# Side-chain changes in a minibinder against an Xcc1710-like protein

The target is an Xcc1710-like domain-containing protein from Acidithiobacillus.

Target sequence: MKLHLQRDAHRNVIHAYGPQGIVIHGENYGQGLLVGAEWLHSPWGPEHADALEFSHFDEVVTRRPDIVLLGTGKHLHFPLELLRALRAAGLAVEVMDTSAACRTYNILLAEDRMVIAALLPPLA

Starting binder sequence: MKEEIRKRIRKILEFYIKLGGTPRGAYLFFLSEMQDAVEDEEKYKNFLEVYEEVGGESSDLREVYEFAKKNKEEFEKLMEEAYKEILQ

In silico complex, binder last:
Amino acid sequence: MKLHLQRDAHRNVIHAYGPQGIVIHGENYGQGLLVGAEWLHSPWGPEHADALEFSHFDEVVTRRPDIVLLGTGKHLHFPLELLRALRAAGLAVEVMDTSAACRTYNILLAEDRMVIAALLPPLA
Amino acid sequence: MKEEIRKRIRKILEFYIKLGGTPRGAYLFFLSEMQDAVEDEEKYKNFLEVYEEVGGESSDLREVYEFAKKNKEEFEKLMEEAYKEILQ
Repeated sequence: MKLHLQRDAHRNVIHAYGPQGIVIHGENYGQGLLVGAEWLHSPWGPEHADALEFSHFDEVVTRRPDIVLLGTGKHLHFPLELLRALRAAGLAVEVMDTSAACRTYNILLAEDRMVIAALLPPLA
Repeated sequence: MKEEIRKRIRKILEFYIKLGGTPRGAYLFFLSEMQDAVEDEEKYKNFLEVYEEVGGESSDLREVYEFAKKNKEEFEKLMEEAYKEILQ
């Protein structure tokens, strides 16, 4: 699925996502990805949601976003103990599969929220 | 029927908030996952499985899904209504 960019060309808007990865500013990211409005880090995280650990979110904690979207890959995973730990550390974290997280990230970015998306690959 | 579906939507959103989600996050999560679920039965089954695993009432999700499949635009209106009720 492709998401059309209609706004500030400097911000990291997710233009498309699918089997090959996530497209931002014409670049395809096939591995895990941390993305915010003006910065991006890839590769990020494990290959699968079952291997997610608190330490994968150290950079996110430091940046103190308004909201964190965790994209768990192709399928929804709800790592309840990890989420509780992240929320106890002060993160407003929401979990989705990666496709849903990509769409939600763009919505929150357009609302001028300080959002960070922590995205496992769409096929993971 | 619309009133019953809206109540079930509200229960689902409130359940997610009790798990630690924000009202806005719960709304966006449920909207986005359901938009995919109504177009992809595999995604629906995965969503239902996870919802049951975390202790959600599966009948609530099942009834909302069946309604949303047939009434996509009305489902989205009811989502907004339930969300606004939570914010009051």

All structures and effects described here are computed, not measured by experiment.

## 1. E42Q

E42Q, in the binder's third helix, is predicted to leave binding essentially unchanged. Glu42 only grazes the target's His75, and glutamine finds no lasting partner, so this peripheral charge seems dispensable. The starting design is kept.

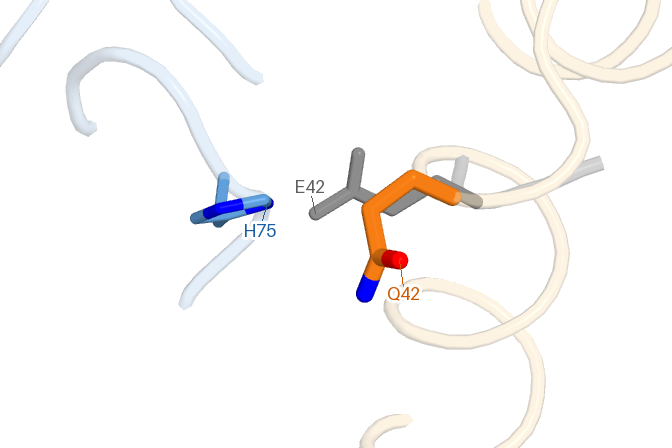
E42Q near the target's His75, with the old side chain gray, the new one orange and target residues blue. Throughout, dashed lines are the polar contacts of just the one model drawn; some don't hold up in repeat predictions, and the text doesn't count them.

## 2. G20D and E42D

Together, G20D and E42D are predicted to weaken binding greatly. In the loop after the binder's first helix, Asp20 keeps glycine's backbone hydrogen bond to the target's Arg87 and lies against that residue, but nearby Thr22 loses a hydrogen bond to the target's Glu94. Asp42 makes no stable contact. The loop may need glycine's flexibility, though the two changes are not separated.

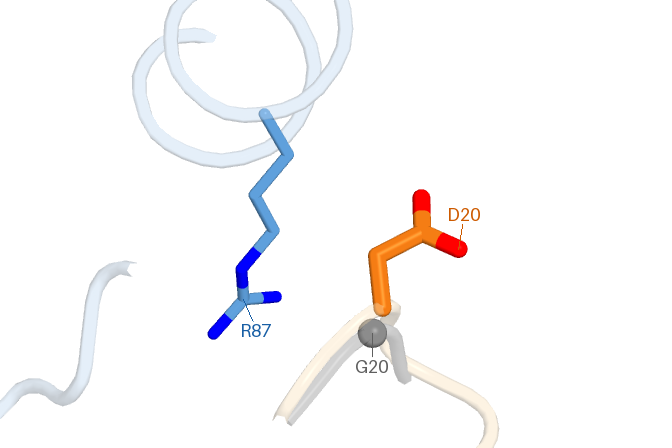
G20D beside the target's Arg87.

## 3. L19Y and L28F

A large loss of predicted binding follows L19Y and L28F. Leu19, in the binder's first helix, rests on the target's Phe78, while Leu28, in the second, meets the target's Thr104, Ile107 and Leu108. The variant cannot be docked reliably; either aromatic ring may be too bulky.

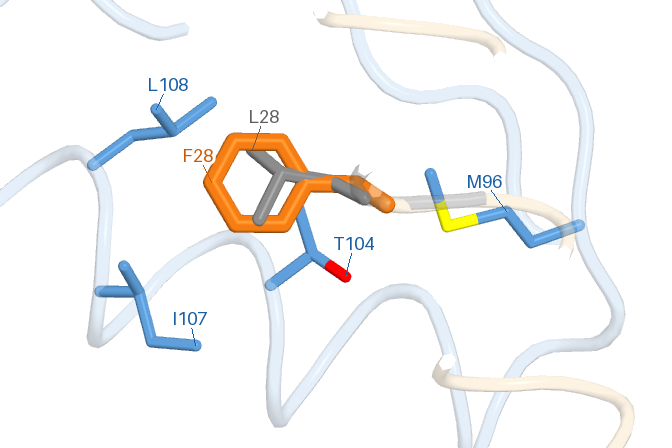
L28F with the target's Met96, Thr104, Ile107 and Leu108.

## 4. R24I

R24I, in the binder's second helix, makes little difference to predicted binding. Arginine's salt bridge to the target's Glu111 disappears, and isoleucine offers no persistent contact in return, suggesting that the bridge contributes little. The change is not retained.

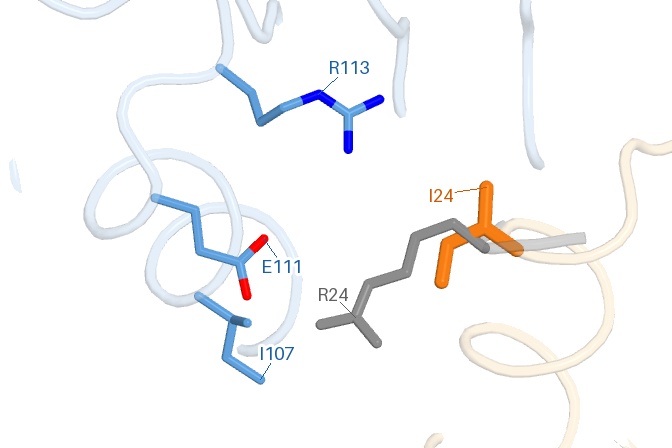
R24I near the target's Ile107, Glu111 and Arg113.

## 5. L19V

L19V is predicted to weaken binding. Like leucine, valine touches the target's Phe78 and hydrogen-bonds to Arg87 through its backbone. The contacts therefore do not explain the loss, although the shorter side chain may fit less snugly.

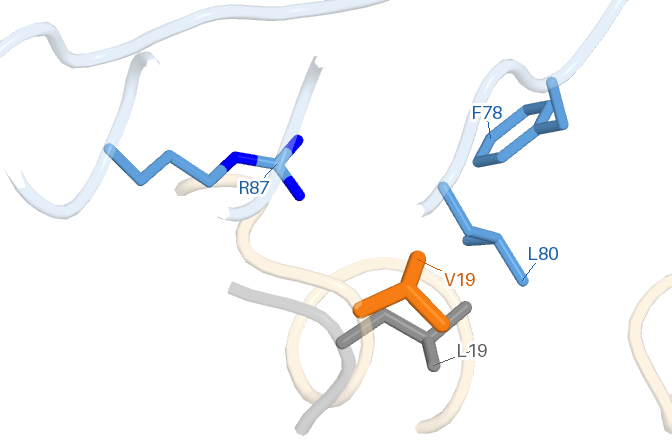
L19V with the target's Phe78, Leu80 and Arg87.

## 6. S32D

With S32D, in the binder's second helix, predicted binding weakens. Aspartate stays against the target's Ala100 and replaces serine's hydrogen bonds to Arg103 with a salt bridge. However, the binder's Glu33 loses its bond to the backbone of the target's Asp97, and Phe47 leaves the target's Leu76. The new charge pair apparently fails to offset these losses.

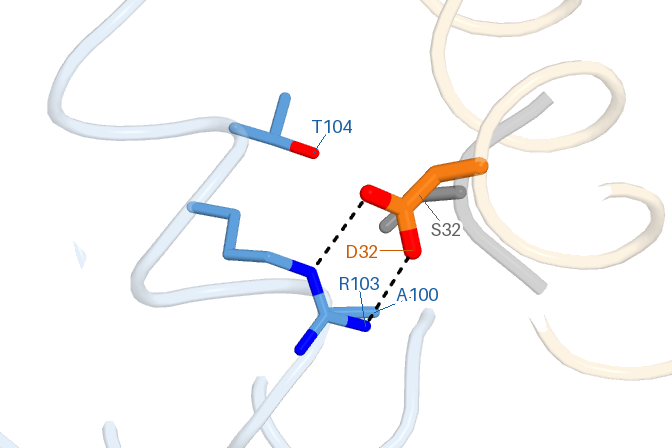
S32D with the target's Ala100, Arg103 and Thr104.

## 7. R24F and E33Y

The second-helix changes R24F and E33Y are predicted to weaken binding sharply. Phe24 trades the Glu111 salt bridge for contact with the target's Leu108 and Arg113. Tyr33 lies against the target's Leu76 and Asp97 and hydrogen-bonds to the latter, but glutamate's bond to the Asp97 backbone is gone, and the binder's Ser32 leaves Ala100. Since position 24 tolerates isoleucine, crowding by Tyr33 is a plausible but unproven cause.

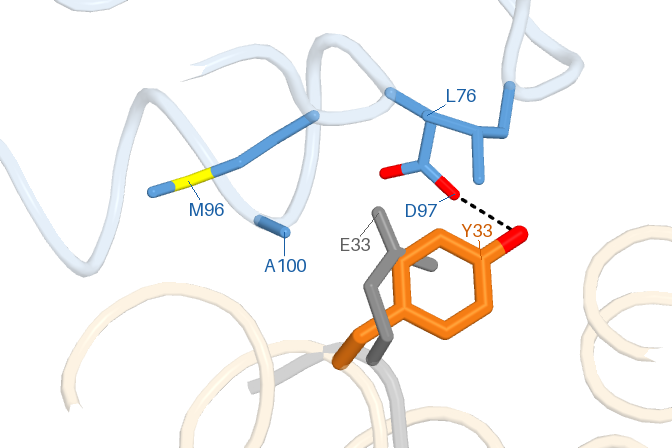
E33Y with the target's Leu76, Met96, Asp97 and Ala100.

## 8. T22S

T22S, in the loop before the binder's second helix, is predicted to strengthen binding greatly. Serine hydrogen-bonds to Glu94, on a target strand, through both backbone and side chain, just as threonine does. These bonds do not account for the gain; removing the methyl group may let the loop settle more comfortably. This variant becomes the best design so far.

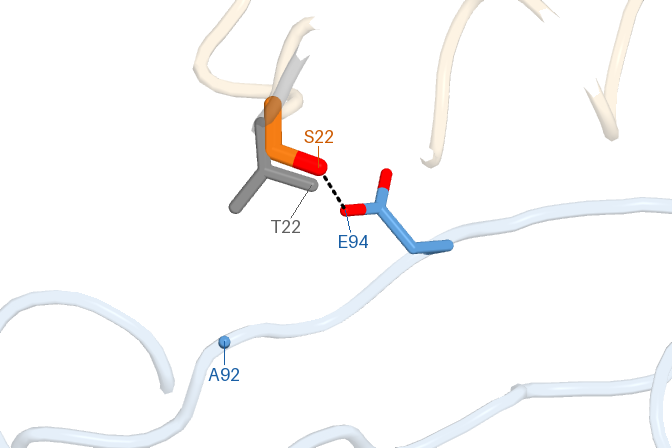
T22S beside the target's Ala92 and Glu94.

## 9. S32V

Relative to the Ser22 design, S32V is expected to weaken binding. Ser32 here touches the target's Ala100 and hydrogen-bonds to Arg103 and Thr104; valine keeps only the Ala100 contact. The binder's Leu28 also leaves the target's Ile107, and Phe29 shifts from Phe78 to Val95. A branched side chain without a hydroxyl seems poorly suited to this spot.

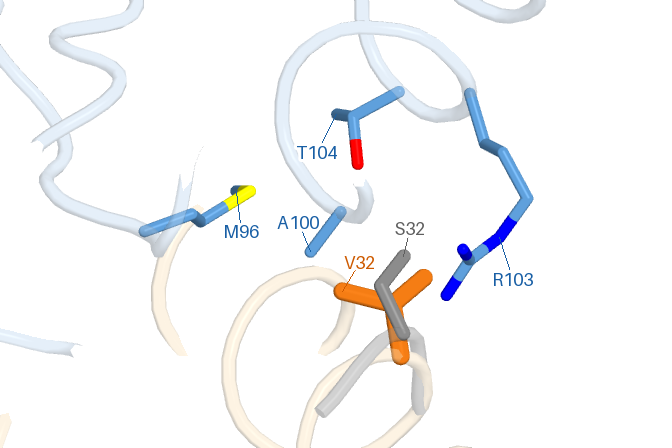
S32V with the target's Met96, Ala100, Arg103 and Thr104.

## 10. R24Y and S32M

Combining R24Y with S32M is predicted to strengthen binding. In place of arginine's salt bridge, Tyr24 hydrogen-bonds to the target's Glu111 and spreads across Leu108, Glu111 and Arg113. Met32 gives up the Thr104 bond but lies along Ala100 and Arg103, keeping the backbone bond to Arg103. The binder's Gln35 gains a bond to Arg103, while Leu28 loses Ile107 and Leu108.

Broader packing may explain the gain, though neither change can claim it alone. Both join Ser22 in the best design so far.

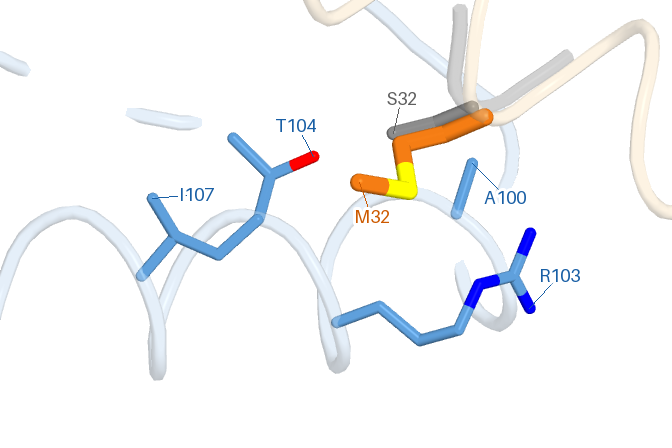
S32M with the target's Ala100, Arg103, Thr104 and Ile107.

## 11. L19I and E33A

Predicted binding is much weaker with L19I and E33A. Ile19 still meets the target's Phe78 but lacks the backbone bond to Arg87. Alanine relieves the like-charge pairing of Glu33 with the target's Asp97, yet forfeits the Leu76 contact and the bond to the Asp97 backbone. The binder's Tyr16, Tyr24 and Leu28 also lose contacts. Either change could be responsible.

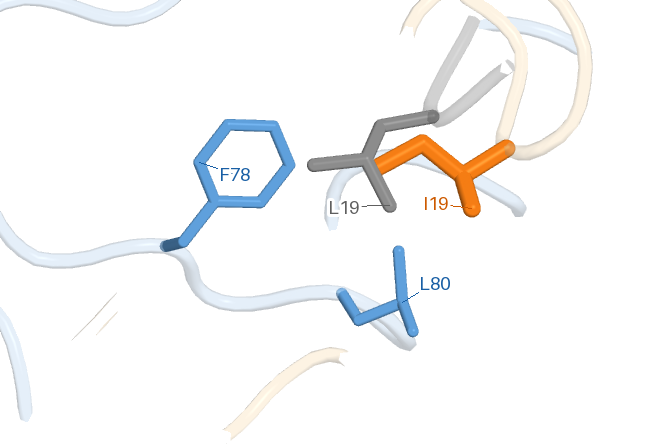
L19I with the target's Phe78 and Leu80.

## 12. S22T and E33Q

S22T with E33Q leaves predicted binding about level, and neither is adopted. Thr22 preserves the bonds to the target's Glu94. Gln33 loses the Leu76 contact but keeps the bond to the Asp97 backbone and replaces charge repulsion with another hydrogen bond. Given serine's earlier advantage, glutamine may be offsetting a cost of threonine, but it is not tested alone.

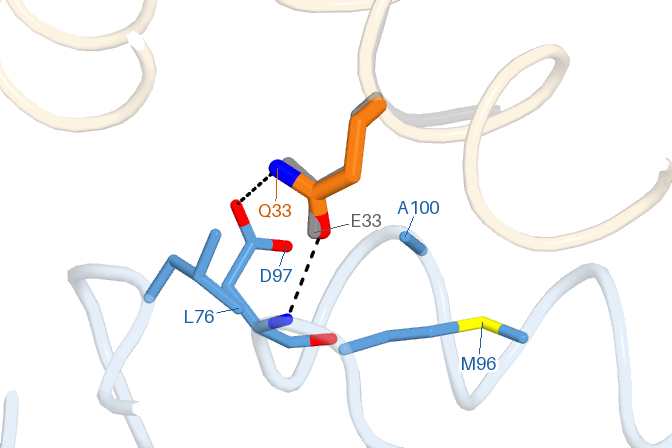
E33Q with the target's Leu76, Met96, Asp97 and Ala100.

## 13. M32T

M32T weakens predicted binding. Threonine retains the target's Ala100 and the backbone bond to Arg103, but no longer lies along that arginine, and the binder's Gln35 loses its bond to it. Leu28 regains the target's Ile107 and Leu108, apparently without compensating. Methionine's longer, flexible chain seems the better match.

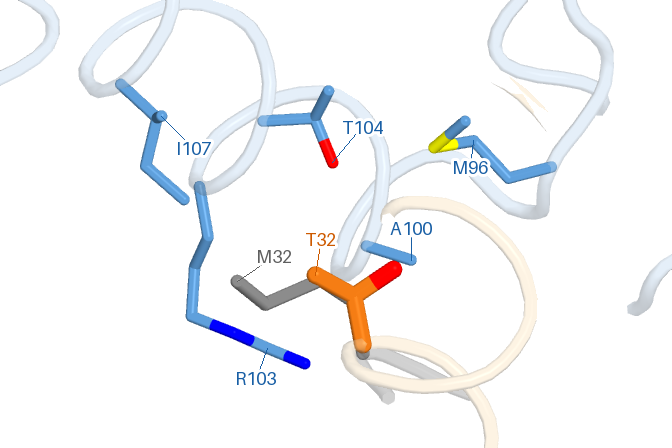
M32T with the target's Met96, Ala100, Arg103, Thr104 and Ile107.

## 14. G21P

G21P, in the binder's first loop, is predicted to weaken binding substantially. Both residues merely brush the target's Arg87 and Glu94, but with proline, Gly20 loses its bond to Arg87, Tyr16 its bond to Glu94 and Tyr24 its contact with Leu108. The rigid ring probably distorts the loop, outweighing new bonds from the binder's third helix.

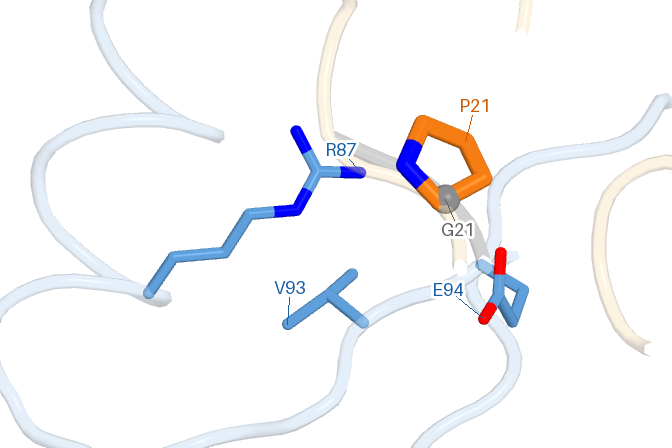
G21P near the target's Arg87, Val93 and Glu94.

## 15. E33P

For E33P, the prediction is far weaker binding. Proline touches the target's Ala100 in place of glutamate's contacts with Leu76 and the Asp97 backbone. The binder's Ser22 loses its backbone bond to Glu94, and Tyr16 changes partners. Lacking an amide hydrogen, proline may disrupt the second helix.

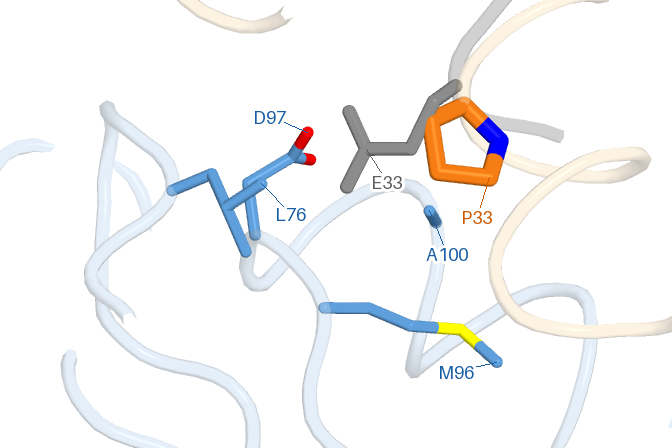
E33P with the target's Leu76, Met96, Asp97 and Ala100.

## 16. G25Y and F47K

G25Y and F47K together are expected to weaken binding severely. In the binder's second helix, Gly25 hardly reaches the target's Glu94, whereas tyrosine contacts Ile67, Glu94 and Leu108 and hydrogen-bonds to Arg113. In the third helix, Lys47 exchanges phenylalanine's contact with the target's Leu76 for a salt bridge to Asp97. Hydrogen bonds from the binder's Tyr16 and Gly20 are lost. Added bulk, lost hydrophobic contact or both may be responsible.

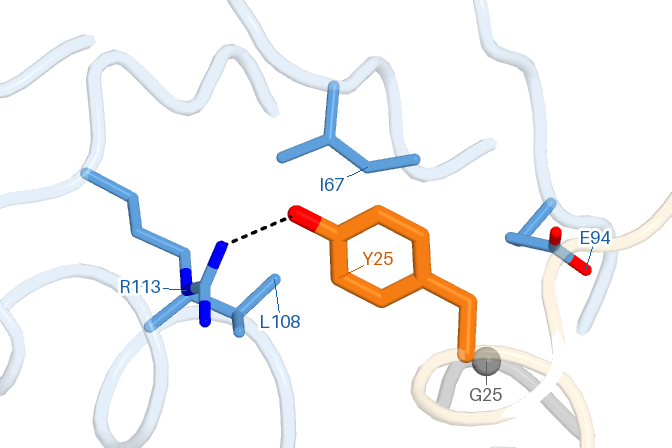
G25Y with the target's Ile67, Glu94, Leu108 and Arg113.

## The final design and the target's preferences

The best design overall is variant 10, carrying T22S, R24Y and S32M. It is predicted to bind far more strongly than the starting design, with a confidently modelled interface.

Final binder sequence: MKEEIRKRIRKILEFYIKLGGSPYGAYLFFLMEMQDAVEDEEKYKNFLEVYEEVGGESSDLREVYEFAKKNKEEFEKLMEEAYKEILQ

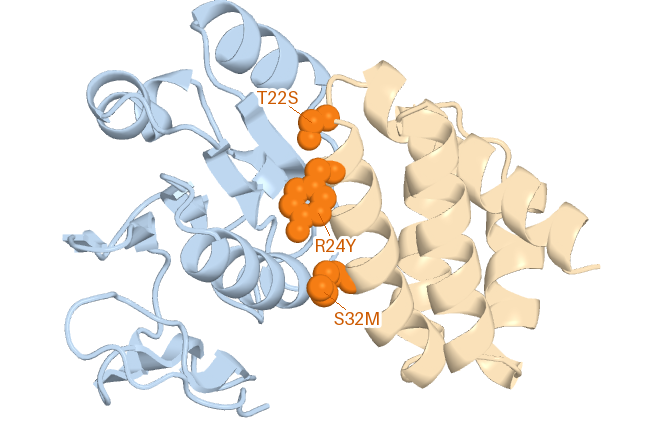
The final complex, with the target pale blue, the binder pale orange and side chains differing from the start as orange spheres.

The predictions favor hydrophobic cover for the target's Leu76 and Phe78, supplied by the binder's Tyr16, Leu19, Phe29, Phe47, Val50 and Val54. Of these, only positions 19 and 47 are varied, and no replacement helps. Opposite the target's Arg87 and Glu94, they favor a loop of small residues: glycines at 20 and 21 and serine at 22.

Along the target's helix, the preferred combination is a hydrogen-bonding aromatic at binder position 24, leucine at 28 and a long, flexible methionine at 32, with Gln35 and Asp36 engaging the target's Arg103. Position 33 appears to need a side chain that bonds to the target's Asp97 backbone, either glutamate or possibly glutamine. Position 42 seems to matter little.

The predictions argue against proline at 21 or 33, valine at 19, and aspartate, valine or threonine at 32. Less certainly, they disfavor aromatic bulk at 19, 25, 28 or 33 and charge at 20 or 47. A new salt bridge is no assurance of stronger predicted binding when established contacts are lost with it.